# Design review: a nanobody against the toxin RelE

The starting design is a 115-residue nanobody (VHH) modelled against the N-terminal strand and neighbouring helices of RelE, a bacterial addiction module toxin. All structures and binding effects described here are computed predictions rather than measurements.

Target sequence: MQYDIVKTKRFKTAYKKVSQLKGFKEDIFVQVVTELAEGNALDATYRDHALMGNLRTFRECHLAPDILLLYQIDKNVLTLALVNIGSHASLFR

Starting nanobody: QLQLVESGGGLVQAGGSMRLSCAASRNIINAGVGWHRQAPGKQRELVAKIYKTSTSYADSVKGRFTISRDNTKNTVYLQMNSLKVEDTAVYYCAALDFSDIRNYWGQGTQVTVSS

Numbering runs sequentially along each chain, not by an antibody scheme.

The nanobody's CDR3 lies along the target strand, where Asn103 hydrogen-bonds to the backbone of RelE Tyr3 and Ile5, and the backbones of Asp100 and Ile101 bond to RelE Lys7. Binder Leu96, Phe98 and Ile101 cover a largely hydrophobic surface that includes RelE Ile5, Phe11, Tyr15, Phe29, Val30 and Val33.

Along an acidic target helix, binder Asn30 meets Glu26, binder Lys52 pairs with Asp27, and binder Lys49 pairs with Glu35 and Glu38. The nanobody's Tyr51 rests on RelE Val30, while its framework residues His36 and Trp105 contact RelE Met1.

Each mutant is made from, and compared with, the best design so far, called the baseline.

## 1. N30R

With N30R, predicted affinity increases. In CDR1, Asn30 offers RelE Glu26 a neutral hydrogen bond, whereas Arg30 forms a salt bridge with it, and this charge pairing probably explains the gain. Elsewhere, binder Tyr51 gains a hydrogen bond to RelE Asp27, and binder Arg102 no longer sits close to the like charge of RelE Lys7. The mutant becomes the baseline.

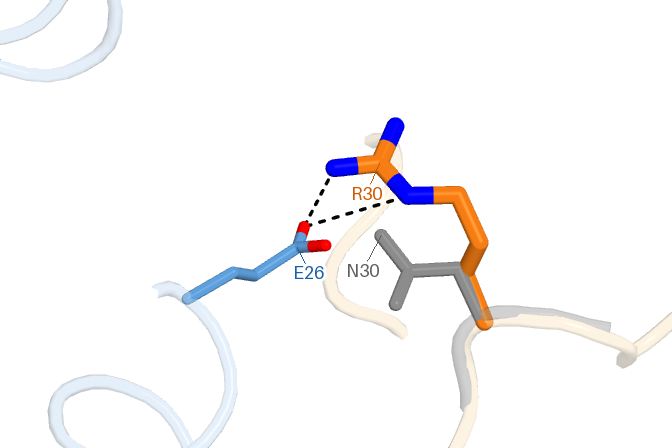
N30R beside RelE Glu26, with the old side chain in gray, the new one in orange and the target in blue. Here and below, any dashes link polar atoms that lie close in one sampled model; a bond that most other predictions lack is treated as absent in the text.

## 2. R30E + K49S

The R30E + K49S mutant ranks far lower and is set aside. It cannot be placed reliably on the target, so any explanation rests on the old contacts. Glu30 would put a negative charge beside RelE Glu26, while Ser49 in CDR2 lacks the charge and reach to pair with RelE Glu35 and Glu38. Both look ill-suited to an acidic helix, but their effects cannot be separated here.

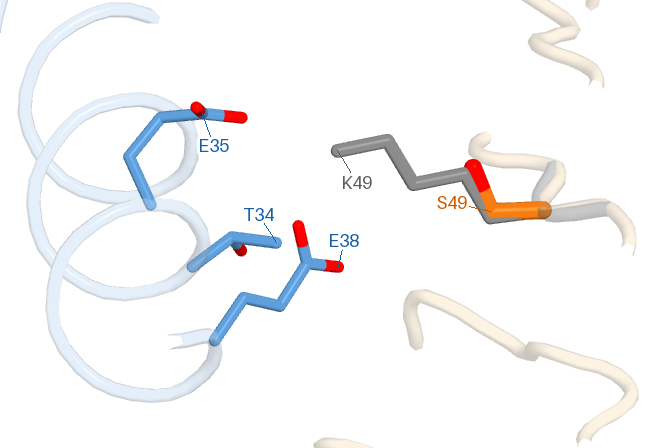
K49S laid onto the earlier design's pose, with RelE Thr34, Glu35 and Glu38.

## 3. L96I + F98W

Together, L96I + F98W are predicted to strengthen binding. In CDR3, Trp98 covers the same RelE residues as the phenylalanine, Phe29, Val30 and Val33, with a broader ring. Ile96 keeps leucine's contacts with RelE Met1 and Ile5 but gives up Val33 and Thr34. Binder Asn103 gains a hydrogen bond to RelE Asp4, while binder Tyr51 loses its bond to RelE Asp27.

Fuller coverage of the hydrophobic helix face is a plausible cause, although neither substitution is tested alone. Both join Arg30 in the baseline.

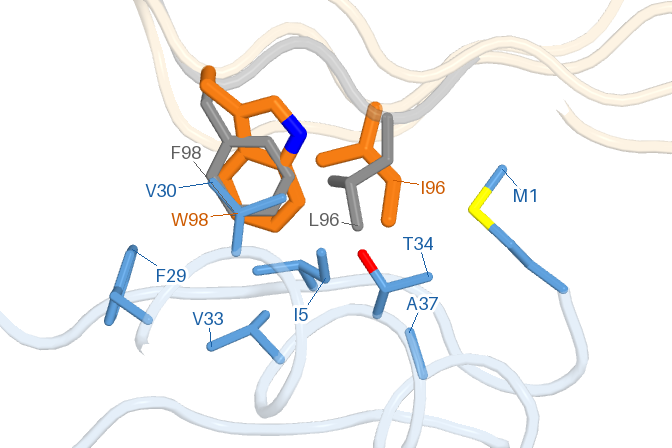
L96I + F98W among RelE Met1, Ile5, Phe29, Val30, Val33 and Thr34.

## 4. G32V

G32V is predicted to be harmful. Gly32 in CDR1 has no lasting contact with the target, and valine only grazes RelE Val30 and Thr34. Binder Tyr51, Ile96 and Asn103 pick up contacts with RelE Asp27, Thr34 and Ile5, respectively, while Asn103 loses its bond to RelE Asp4. These mixed changes do not explain the result, though a branched side chain may strain a loop shaped around glycine. Gly32 stays.

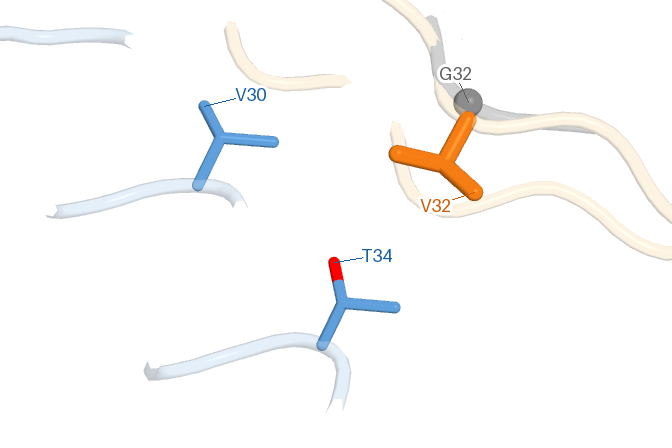
G32V near RelE Val30 and Thr34.

## 5. A95I

Predicted affinity decreases with A95I. Near the start of CDR3, alanine and isoleucine alike make only marginal contact with RelE Met1, so the contacts offer no explanation. The extra bulk may fit poorly within the nanobody itself. The baseline keeps Ala95.

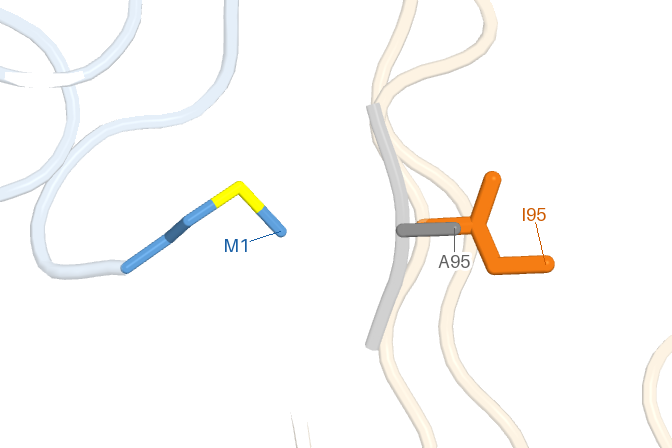
A95I next to RelE Met1.

## 6. R102Q

R102Q is predicted to be harmless, ranking about level with the baseline. Either residue at this CDR3 position merely brushes RelE Lys7. Removing a positive charge near a lysine might seem useful, but the close approach of those charges is already absent after N30R, so there is probably little repulsion to relieve. The substitution is not carried forward.

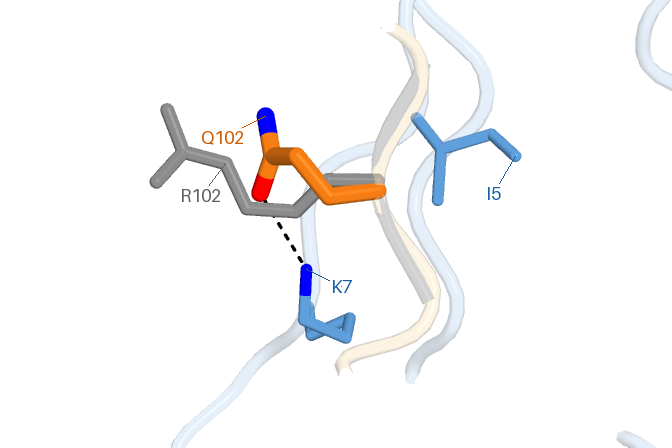
R102Q with RelE Ile5 and Lys7.

## 7. A94E + I101Y

A94E + I101Y is predicted to weaken binding greatly, and the model finds no dependable arrangement for the complex. In the baseline's CDR3, Ala94 scarcely reaches RelE Met1, while Ile101 nestles among RelE Lys7, Phe11, Tyr15 and Phe29. Tyrosine may be too large for that pocket, and glutamate may bring an awkward charge to the base of the loop. Either could be responsible, and neither is kept.

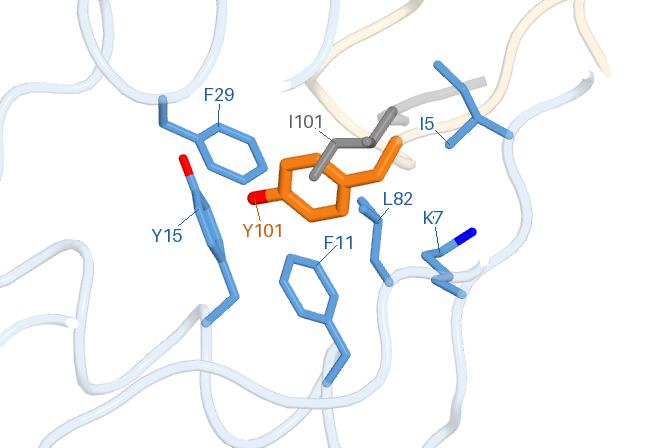
I101Y among RelE Ile5, Lys7, Phe11, Tyr15, Phe29 and Leu82.

## 8. I101R + R102Y

With I101R + R102Y, predicted affinity decreases sharply. The mutant's position on RelE is too uncertain to assign contacts. Arg101 would bring a positive charge into the aromatic pocket that isoleucine fills, right beside RelE Lys7. That makes it the likelier cause, since binder position 102 is peripheral and accepts glutamine, but tyrosine there is not tested alone. The baseline is unchanged.

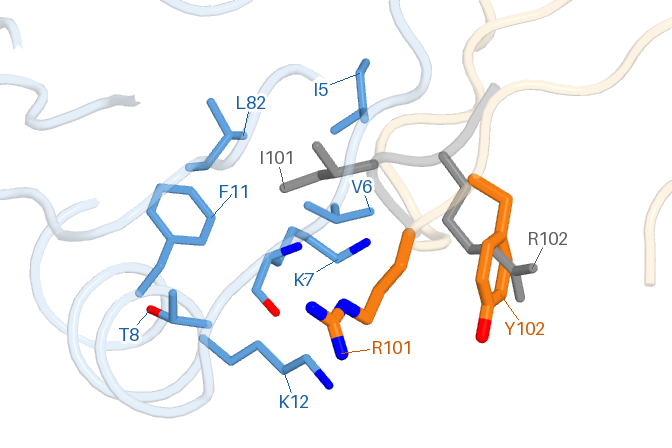
I101R + R102Y laid onto the earlier design's pose, with RelE Ile5, Lys7, Phe11, Lys12 and Leu82.

## 9. W98T

The W98T mutant ranks far lower. Binder Thr98 still touches RelE Val30 and now meets Glu26, but it loses tryptophan's contacts with Phe29 and Val33. Binder Tyr51 and Lys52 settle against RelE Asp27, the tyrosine with a hydrogen bond, while binder Asn103 loses its bond to RelE Asp4. A small polar side chain apparently cannot replace a broad ring on this hydrophobic patch, even with added contacts nearby. Trp98 is retained.

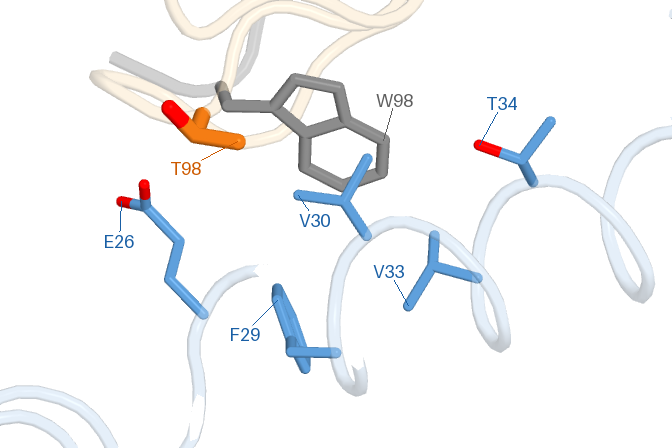
W98T against RelE Glu26, Phe29, Val30, Val33 and Thr34.

## 10. R30K

R30K leaves predicted affinity about the same. Lysine preserves the CDR1 salt bridge to RelE Glu26, suggesting that a long, positive side chain matters more than arginine's particular shape. The hydrogen bond from binder Asn103 to RelE Asp4 disappears at no evident cost, so it is probably a minor contributor. The baseline keeps Arg30.

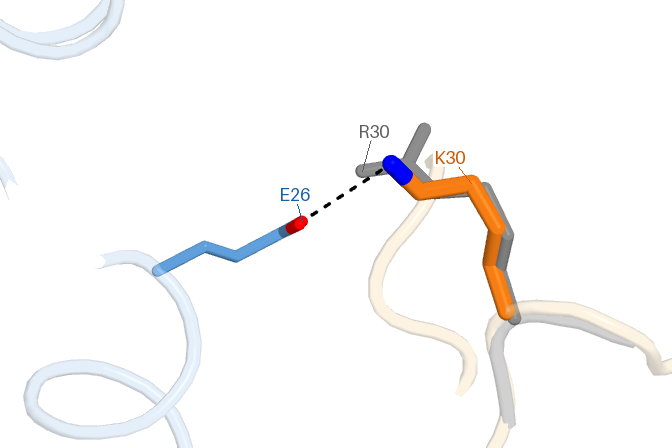
R30K beside RelE Glu26.

## 11. K49T

K49T is predicted to weaken binding. Binder Lys49 forms salt bridges with RelE Glu35 and Glu38, whereas the short, neutral threonine makes no persistent contact with the target. No other contact changes, so the lost charge pairing is the likely cause. This also suggests that K49S contributes to the decline in mutant 2. Lys49 stays.

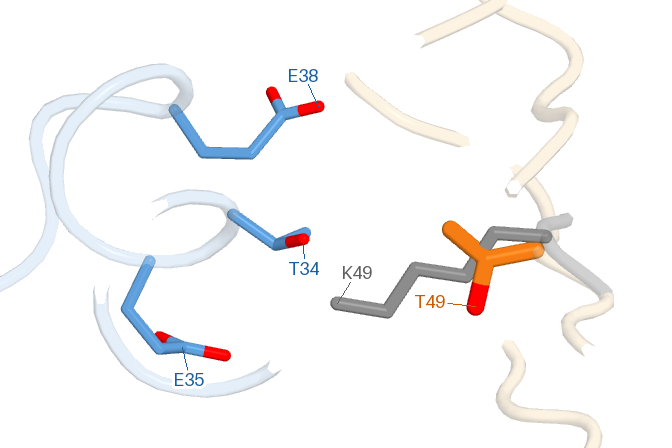
K49T facing RelE Thr34, Glu35 and Glu38.

## 12. N103E

N103E is predicted to be very harmful. Asn103 in CDR3 lies against RelE Met1 and Asp4 and hydrogen-bonds to Asp4 and the backbone of Tyr3 and Ile5. Glutamate holds none of these contacts. It cannot donate hydrogen bonds as the amide does, and RelE Asp4 may repel it.

The losses spread, with binder His36, Lys49 and Ile96 releasing RelE Met1, Glu35 and Ile5, respectively. A new bond from the backbone of binder Trp98 to RelE Tyr15 evidently does not compensate, and Asn103 is kept.

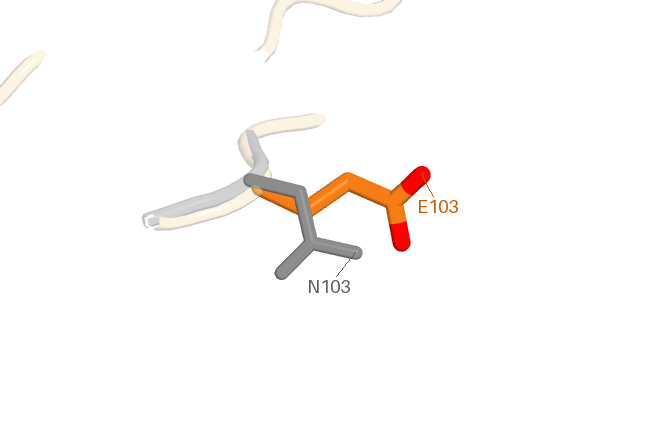
N103E, with the old binder laid onto the new pose.

## 13. A95K + I101V

Predicted affinity decreases steeply for A95K + I101V, and no trustworthy binding geometry emerges. Lysine adds length and charge where binder Ala95 hardly meets RelE Met1 and where isoleucine is already unfavorable. Val101 is one carbon smaller than isoleucine and may underfill the pocket lined by RelE Phe11, Tyr15 and Phe29. The pair does not reveal whether valine alone would be tolerated, and both substitutions are dropped.

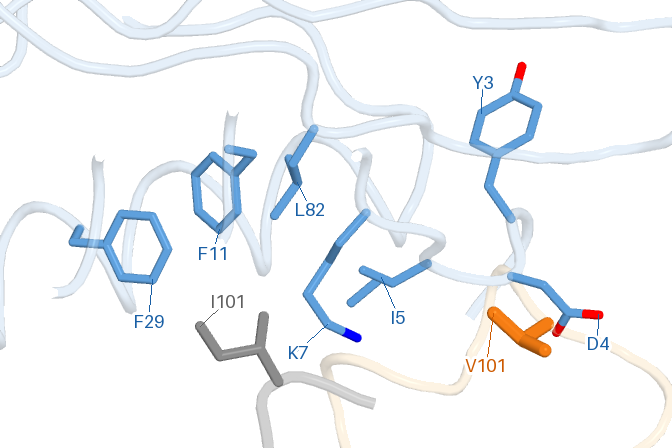
I101V laid onto the earlier design's pose, with RelE Ile5, Lys7, Phe11, Phe29 and Leu82.

## 14. A95S + I96F

A95S + I96F ranks far below the baseline, and its placement on the target is uncertain. Binder Ile96 normally fits against RelE Met1 and Ile5, where a rigid phenyl ring may crowd the interface. Serine adds little size at binder position 95 but introduces a hydroxyl that may lack a partner. The cause remains unresolved, and neither substitution is adopted.

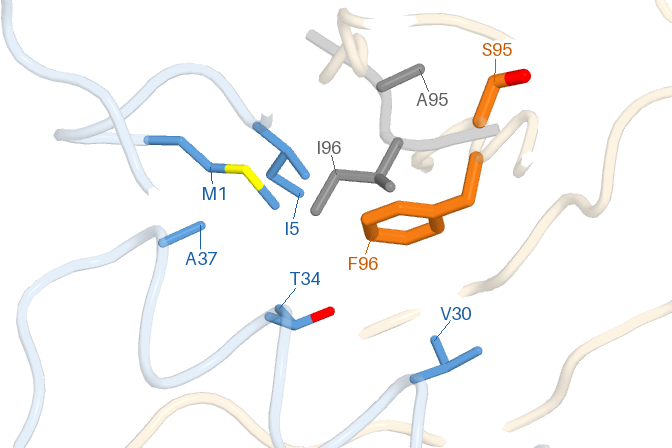
A95S + I96F near RelE Met1, Ile5, Val30, Thr34 and Ala37.

## 15. W98I + D100Y

The combination W98I + D100Y is predicted to weaken binding substantially. Binder Ile98 contacts RelE Glu26, Phe29 and Val30 but no longer reaches Val33, while binder Tyr100 preserves the backbone hydrogen bond to RelE Lys7. The changes around RelE Asp27 and Asp4 match those seen with W98T. That resemblance points to the missing aromatic ring at binder position 98, although a cost from Tyr100 cannot be excluded. The baseline stands.

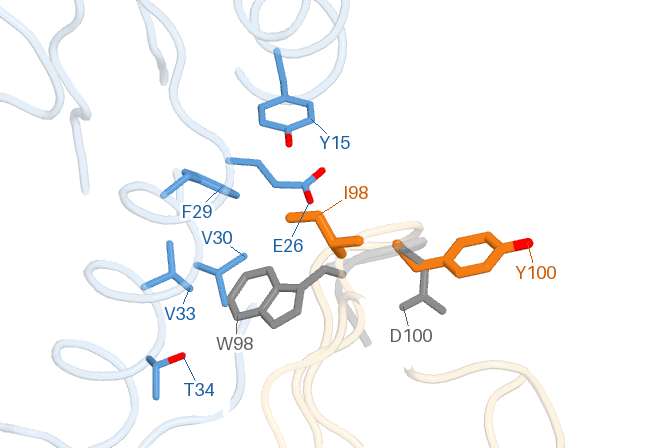
W98I + D100Y with RelE Tyr15, Glu26, Phe29, Val30 and Val33.

## 16. D100Q + N103W

D100Q + N103W ranks much lower. Binder Gln100 keeps the backbone bond to RelE Lys7. Trp103 still bonds to the backbone of RelE Tyr3 and leans on Ile5 and Ala37, but it loses asparagine's bonds to Asp4 and the Ile5 backbone.

Binder Ile96 and Trp105 also lose contact with RelE Met1, and binder His36 switches from Met1 to Gln2. The bulky ring may displace the target's N-terminus, though the two substitutions are not tested separately. Neither is kept.

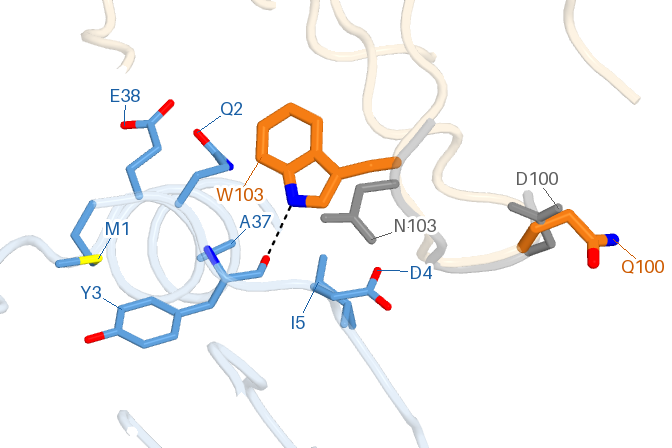
D100Q + N103W beside RelE Met1 through Ile5, Ala37 and Glu38.

## The final design

The best design overall is mutant 3, carrying N30R + L96I + F98W. It ranks higher than the start, and its interface is predicted with confidence.

Final nanobody: QLQLVESGGGLVQAGGSMRLSCAASRNIIRAGVGWHRQAPGKQRELVAKIYKTSTSYADSVKGRFTISRDNTKNTVYLQMNSLKVEDTAVYYCAAIDWSDIRNYWGQGTQVTVSS

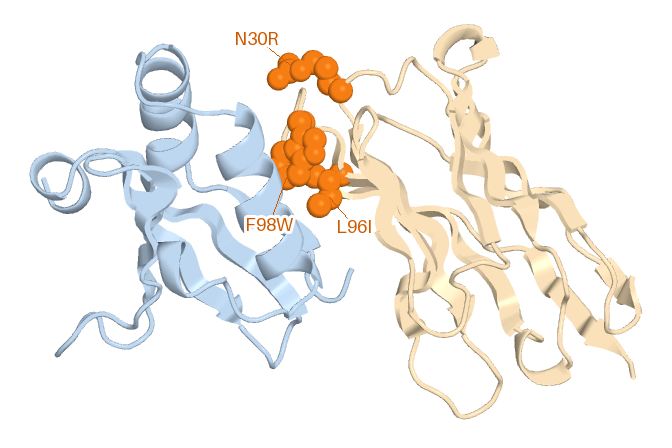
The final complex, with RelE in pale blue, the nanobody in pale orange and the side chains changed by N30R + L96I + F98W as orange spheres.

## What RelE wants from a binder

The predictions favor a CDR3 that combines hydrophobic fit with hydrogen bonds to the target strand. Binder position 98 suits a large aromatic side chain over RelE Phe29, Val30 and Val33, with Trp98 alongside an aliphatic Ile96 the best combination tried. Asn103 supplies a compact, neutral amide for the backbone of RelE Tyr3 and Ile5. Ile101 remains the supported choice for the aromatic pocket, although its replacements are tested only alongside other substitutions.

Around that core, the predictions favor positive charges facing the acidic helix: arginine or lysine at binder position 30 for RelE Glu26, and lysine at binder position 49 for RelE Glu35 and Glu38. Binder position 102 accepts either arginine or glutamine.

On the binder, the predictions argue against added bulk at Gly32 or Ala95, a short neutral residue at 49, a smaller nonaromatic one at 98 and a negative charge at 103. Less directly, the paired substitutions also disfavor an acid at 30 or 94, a charge at 101 and aromatic rings at 96, 101 or 103.